Designing a nanobody against a bacterial RelE/StbE family toxin

How can a binder grip a largely helical surface where greasy side chains lie among charged and polar ones? It has to cover the nonpolar groups without stranding a charge or a hydrogen-bonding group away from water. That is the problem posed by this site on a bacterial RelE/StbE family addiction module toxin. All structures and outcomes described here are predictions from a model, and none has been checked by experiment.

Target sequence: MKYRVDMNKEVRKFLHTHPEVSAKFISALEQIAQNPFDNALDIKKLQGQSHKYRLRIGKYRLLYEIIDEQILIYAYKAQSRGDVYK

Starting nanobody sequence: QVKLEESGGGLVQAGRSLRLSCAASEHLSKLALIGWFRQAPGKERESVAVIYNPLSFISYADSVKGRFTISRDNAKKTLYLQMNSLKPEDTAVYYCAAIPESDLDPMSWGQGTQVTVSS

A model of the two together, with the target as the first chain:
Amino acid sequence: MKYRVDMNKEVRKFLHTHPEVSAKFISALEQIAQNPFDNALDIKKLQGQSHKYRLRIGKYRLLYEIIDEQILIYAYKAQSRGDVYK
Amino acid sequence: QVKLEESGGGLVQAGRSLRLSCAASEHLSKLALIGWFRQAPGKERESVAVIYNPLSFISYADSVKGRFTISRDNAKKTLYLQMNSLKPEDTAVYYCAAIPESDLDPMSWGQGTQVTVSS
Repeated sequence: MKYRVDMNKEVRKFLHTHPEVSAKFISALEQIAQNPFDNALDIKKLQGQSHKYRLRIGKYRLLYEIIDEQILIYAYKAQSRGDVYK
Repeated sequence: QVKLEESGGGLVQAGRSLRLSCAASEHLSKLALIGWFRQAPGKERESVAVIYNPLSFISYADSVKGRFTISRDNAKKTLYLQMNSLKPEDTAVYYCAAIPESDLDPMSWGQGTQVTVSS
């Protein structure tokens, strides 16, 4: 079963201003939607939350959550290396 | 590598409309990204309107939302930008650009078409 993908306004704006990495993030979100846990992507689970994850591509990170009840992958934060890891 | 050729630029009065076309050497469905970018004199190039083929996601710059519409004709391998309610600040060279589906390739750029909006 393929998950739906959605994202908030902050992520949409980030992707718009970073077109090359956003193409990679959108392709990765498609892969996650098809196989949330069985893919070759650089994904780690975030501390303290069983449903939140971080996808890394180069120096950029995309934070998303999996909402199983809605069959949904929801991207809620995008960031560069300089503001990561807090 | 995809070849891209823009057309439709020109001189136009503020408040008027212009339609840009981009002919691609590849079927648009085989591109991870295809879109319009622009560069005004002395400024960095910026995204205007972009289609991402995975998820069929379309993104617009805030400054053009509601005025510009991106569209495509897959049969003609052609991308369009309908630019309505043009403003002098829309004056720029407009580029068509694409990333092939293999997502590891560098972005391919057209030669650009000048749009000049006079008040």

Residues are numbered sequentially along each chain, without an antibody numbering scheme. Each variant carries one substitution and is compared with the baseline, the best design up to that point, which at first is the starting nanobody.

Q: What happens with tryptophan in place of Pro54, in the binder's CDR2 loop?

A: The substitution is predicted to be very damaging. Pro54 rests against Glu30 on a target helix, whereas the tryptophan variant cannot be placed reliably on the target. There may be no room for a bulky double ring so close to the helix. The baseline keeps proline.

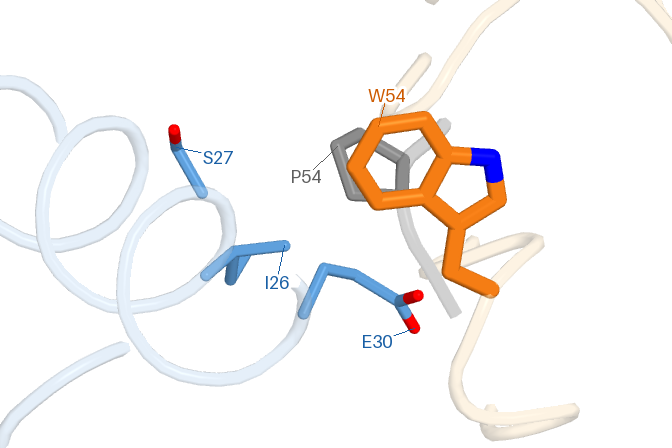
Tryptophan in place of Pro54, near target Ile26, Ser27 and Glu30, with the old side chain gray, the new one orange and target residues blue. Here and below, any dashes link polar atoms that lie close in one sampled model; some don't hold up in repeat predictions, and the text doesn't count them.

Q: How does the binder fare with methionine in place of Tyr52, also in CDR2?

A: This is predicted to be harmful. Tyr52 lies against the target's Ser22, Ala23 and Ile26 and forms hydrogen bonds to Ser22 and the backbone of Leu15. The methionine variant has no dependable modelled arrangement. A flexible side chain with neither ring nor hydroxyl probably cannot fill both roles, and tyrosine stays.

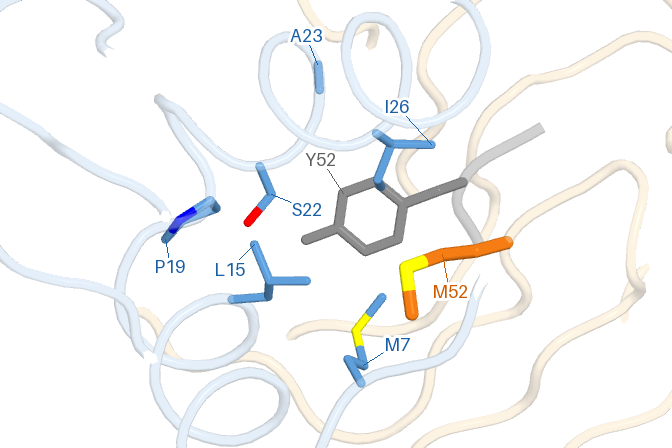
Methionine in place of Tyr52, with target residues including Leu15, Ser22, Ala23 and Ile26.

Q: What is the effect of tyrosine in place of Leu33, in CDR1?

A: The predicted effect is severely damaging. Leu33 touches the target's Pro19 and Ala23, both compact and nonpolar. With tyrosine, the binder's position becomes uncertain, so the new contacts cannot be read. The long, rigid ring plausibly fits this spot poorly, and leucine is retained.

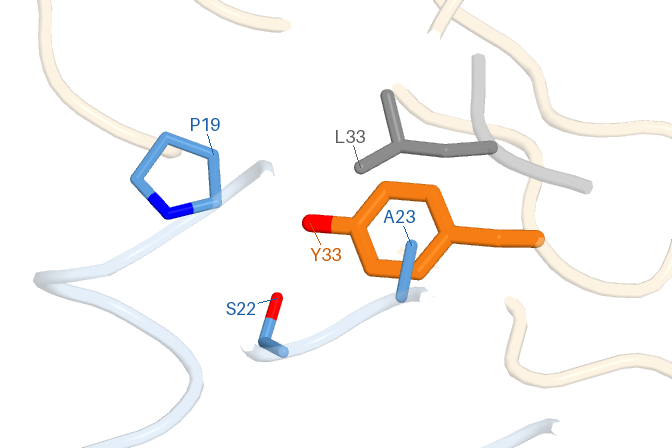
Tyrosine in place of Leu33, beside target Pro19, Ser22 and Ala23.

Q: What about aspartate in place of Ile99, in CDR3?

A: Aspartate is predicted to be very harmful and is dropped. Ile99 leans on the target's Glu20, while the variant yields no trustworthy complex. A reasonable inference is that a negative charge next to the glutamate brings repulsion where there had been a neutral contact.

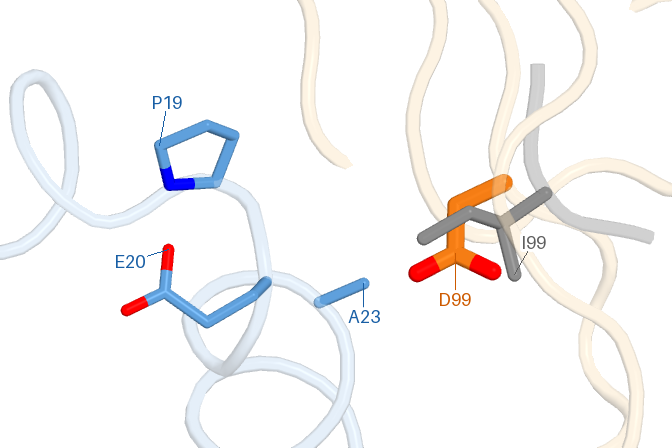
Aspartate in place of Ile99, near target Pro19, Glu20 and Ala23.

Q: How does histidine in place of Ser59, in CDR2, turn out?

A: It is predicted to be highly damaging. Ser59 touches and hydrogen-bonds to the target's His16, which the binder's framework residues Ser47 and Ala61 also engage. The variant finds no reliable fit. Histidine can form hydrogen bonds too, but its ring may overcrowd this well-occupied corner. Serine remains.

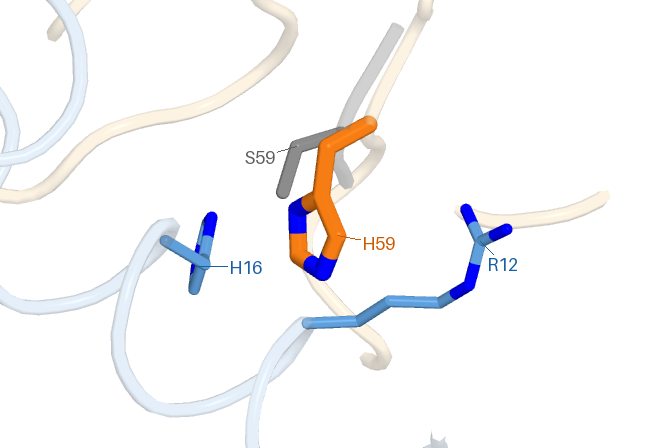
Histidine in place of Ser59, with target Arg12 and His16.

Q: What follows from valine in place of Leu55, in CDR2?

A: The prediction is that valine is harmful. Leu55 reaches Val5 on a target strand and Ile26 on the neighboring helix, and with valine the docking is left unresolved. Valine is also nonpolar, but it is shorter and branches next to the backbone, which may suit this gap less well. The baseline is unchanged.

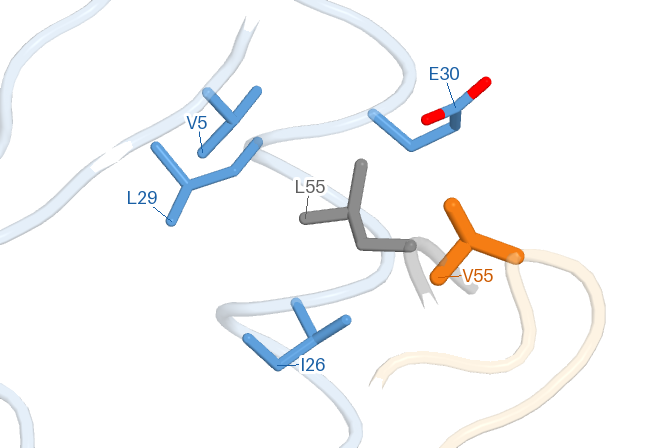
Valine in place of Leu55, among target Val5, Ile26, Leu29 and Glu30.

Q: What happens with alanine in place of Pro54, in CDR2?

A: The substitution is predicted to be strongly advantageous. Alanine keeps proline's contact with the target's Glu30 and also meets Ile26. Nearby, the backbone of the binder's Leu55 gains a hydrogen bond to Glu30 and its Phe57 reaches Ile26, although Tyr52 loses its bond to the target's Leu15 backbone.

Taken with the tryptophan result, this suggests that a small residue, free of proline's ring constraint, lets the loop settle against the helix. Ala54 enters the baseline.

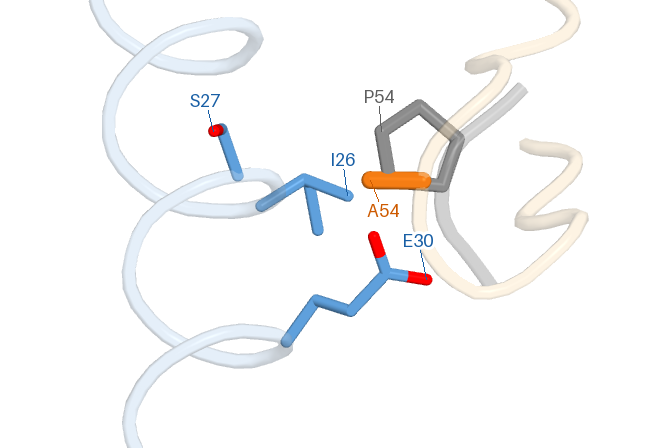
Alanine in place of Pro54, beside target Ile26, Ser27 and Glu30.

Q: What does tyrosine in place of Phe57, in CDR2, do?

A: Tyrosine is predicted to be helpful. Phenylalanine touches the target's Met7, Arg12 and Ile26, and tyrosine keeps Met7 and Ile26 while losing Arg12. These contacts alone do not explain the gain. Perhaps a ring with a polar tip suits the border between a greasy patch and a charged residue. Tyr57 is carried forward alongside Ala54.

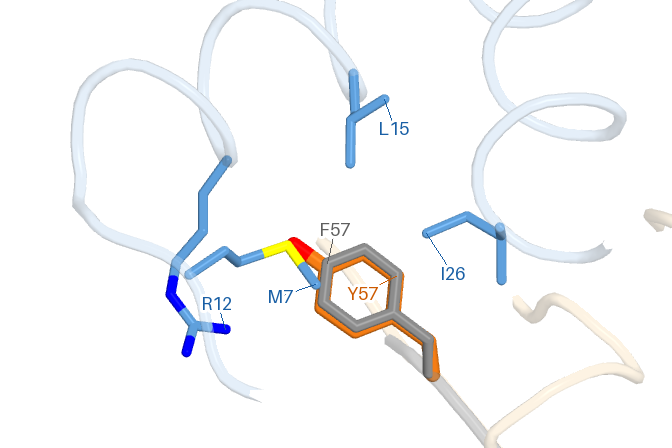
Tyrosine in place of Phe57, with target Met7, Arg12, Leu15 and Ile26.

Q: How does leucine in place of Pro106, in CDR3, compare with the baseline?

A: It is predicted to be advantageous. Proline only grazes the target's Glu20, and leucine makes no persistent contact with the target at all. Elsewhere, the binder's Tyr57 regains Arg12, while its Leu33 and Met107 leave Pro19 and its Ile99 leaves Glu20. The benefit appears indirect, possibly a change in loop shape once proline is gone. Leu106 joins the baseline.

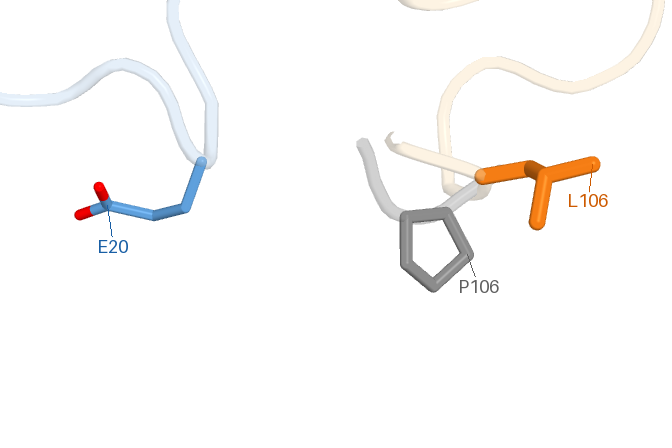
Leucine in place of Pro106, near target Glu20.

Q: With Ala54, Tyr57 and Leu106 present, what is the effect of valine in place of Leu55?

A: In this setting valine is predicted to be very harmful. Like leucine, it touches the target's Val5, Ile26 and Glu30, but the backbone hydrogen bond to Glu30 disappears, and the binder's Tyr57 loses Ile26. Reaching the same neighbors is evidently not enough, and leucine's shape may be what holds the loop in position. Leu55 stays.

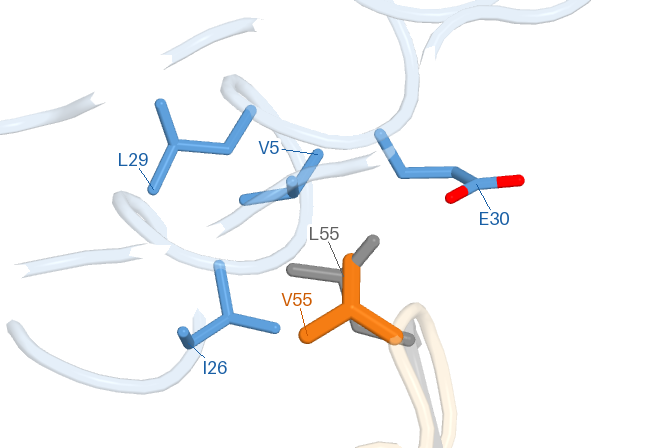
Valine in place of Leu55 in the updated binder, among target Val5, Ile26, Leu29 and Glu30.

Q: What about leucine in place of Pro100, in CDR3?

A: This is predicted to be harmless, with no clear gain. Neither residue stays in touch with the target, and the binder's Met107 returns to Pro19 without evident benefit. Removing a proline does not automatically improve a loop, and the baseline keeps Pro100.

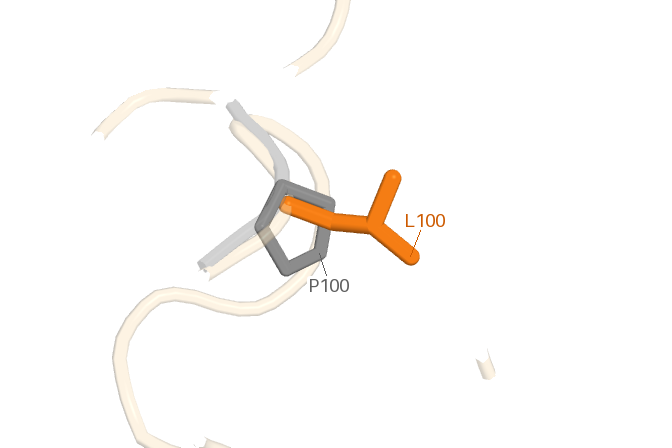
Leucine in place of Pro100, with no target residue close enough to be drawn.

Q: How does the design respond to asparagine in place of Leu33, in CDR1?

A: A very damaging effect is predicted. Leucine sits against the target's Ala23, which asparagine only brushes. The binder's Ser47 also loses its hydrogen bond to the His16 backbone, though Ala54 picks up the target's Ser27. Since tyrosine also fares badly here, the position seems to need a medium-sized nonpolar side chain. Leucine is kept.

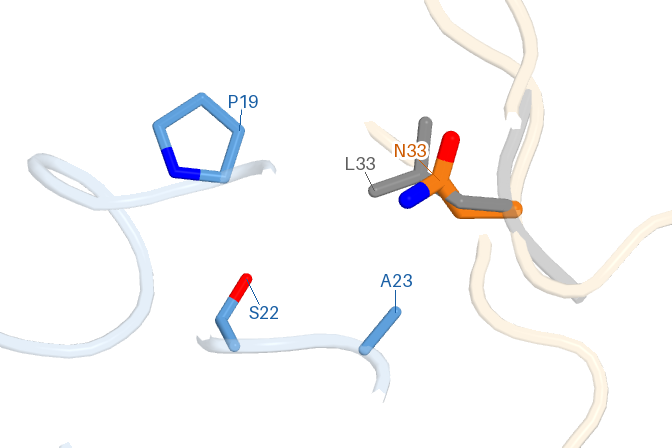
Asparagine in place of Leu33, beside target Pro19, Ser22 and Ala23.

Q: What happens with alanine in place of Ser59, in CDR2?

A: Alanine is predicted to be tolerated, leaving the design about level. It gives up serine's hydrogen bond to the target's His16 and makes only slight contact there, and the binder's Ala61 no longer nestles against that residue. Set beside the histidine variant, this implies that small size matters more here than the hydrogen bond. With nothing gained, Ser59 stays.

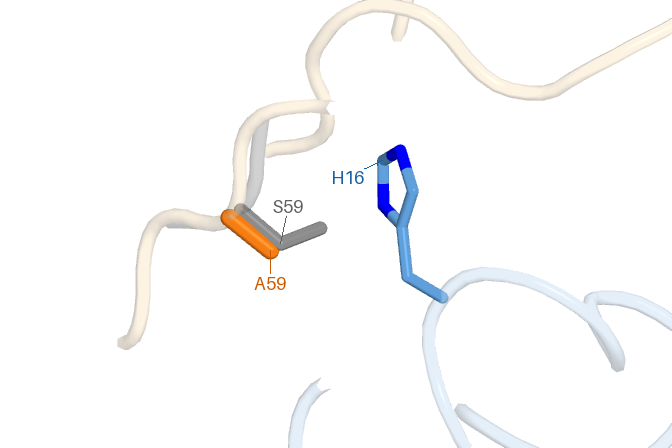
Alanine in place of Ser59, next to target His16.

Q: What is the result of histidine in place of Leu104, in CDR3?

A: The exchange is predicted to be harmless but no better. Both side chains lie against the target's Lys24, and the binder's Ala54 adds a contact with Ser27. Lysine's long, flexible side chain can probably accommodate either partner. The baseline retains leucine.

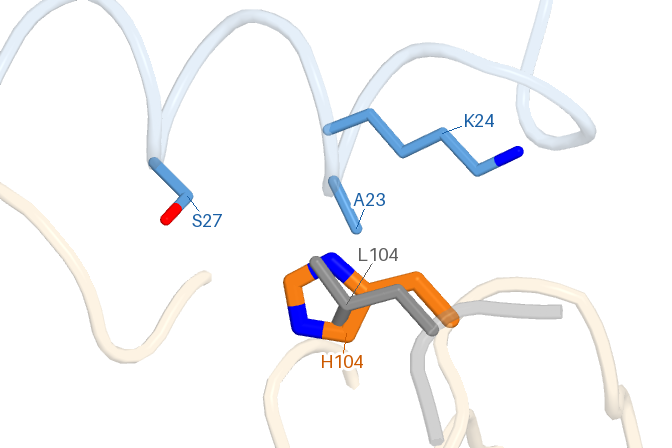
Histidine in place of Leu104, near target Ala23, Lys24 and Ser27.

Q: How does tryptophan in place of Leu55, in CDR2, fare?

A: It is predicted to be severely harmful. Tryptophan keeps the target's Val5 and Ile26 and extends to Met7 and Leu29, while the binder's Leu33 and Met107 gain Pro19 and Glu20, respectively. However, position 55 loses both its contact and its backbone hydrogen bond with Glu30, and Ala54 comes away from Ile26.

The large ring probably shifts the loop out of place. As with valine on this baseline, the poorer outcome accompanies loss of the Glu30 bond. Leucine remains.

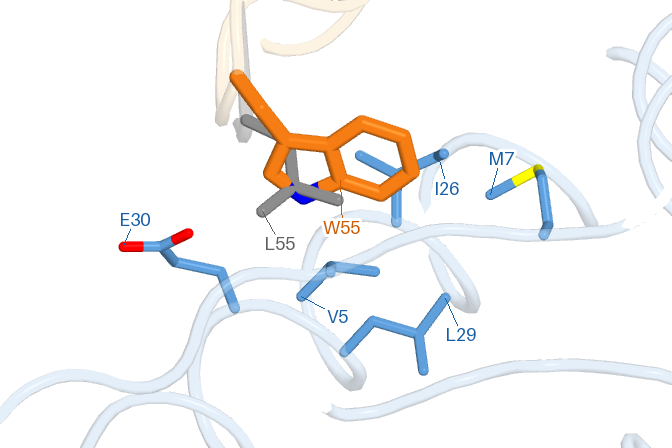
Tryptophan in place of Leu55, among target Val5, Met7, Ile26, Leu29 and Glu30.

Q: What does lysine in place of Leu106, in CDR3, do?

A: Lysine is predicted to be tolerated, with essentially no change. Neither side chain has a lasting target contact, though the binder's Ala54 gains Ser27 and its Met107 gains Pro19. That such different residues fare alike suggests that the earlier benefit here comes from removing proline. The baseline keeps Leu106.

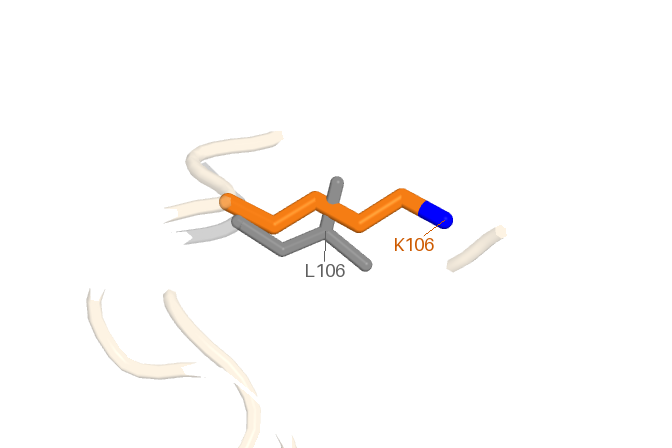
Lysine in place of Leu106, with no target residue near enough to be drawn.

The best design overall combines alanine in place of Pro54, tyrosine in place of Phe57 and leucine in place of Pro106. It is predicted to be far better than the starting nanobody, and its interface is modelled with confidence.

Final sequence: QVKLEESGGGLVQAGRSLRLSCAASEHLSKLALIGWFRQAPGKERESVAVIYNALSYISYADSVKGRFTISRDNAKKTLYLQMNSLKPEDTAVYYCAAIPESDLDLMSWGQGTQVTVSS

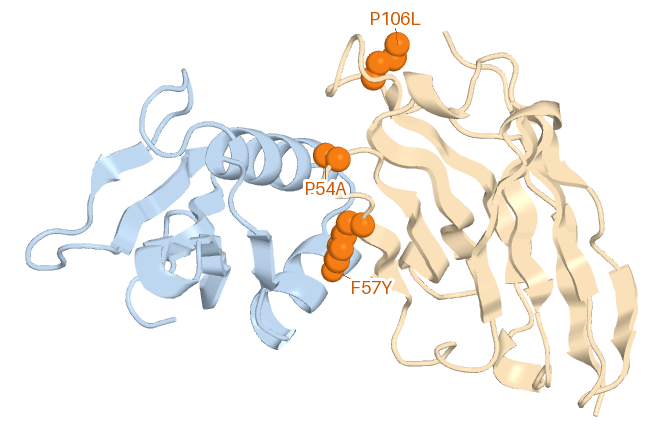
The whole final complex, with the target pale blue, the binder pale orange and the side chains that differ from the start shown as orange spheres.

The predictions favor a binder whose CDR2 fits closely around the target's Ile26. That means an aromatic, hydrogen-bonding tyrosine at 52 facing Ser22, a small alanine at 54, and leucine at 55, reaching Val5 while its backbone bonds to Glu30. Tyrosine at 57 covers Met7 and Ile26 and, in the final model, hydrogen-bonds to Arg12.

Beyond this core, they favor a medium-sized nonpolar residue at 33 against the target's Ala23 and a small one at 59 beside His16. The final model also has framework Ser47 and Ala61 holding His16, Phe37 against Pro19, and CDR3 Asp105 in a salt bridge with Lys24, though no variant probes these binder residues. Positions 100 and 104 appear permissive, and at 106 leucine or lysine serves in place of proline.

The predictions argue against bulky rings at 33, 54, 55 and 59, asparagine at 33, methionine at 52, valine at 55, and a negative charge at 99 near the target's Glu20.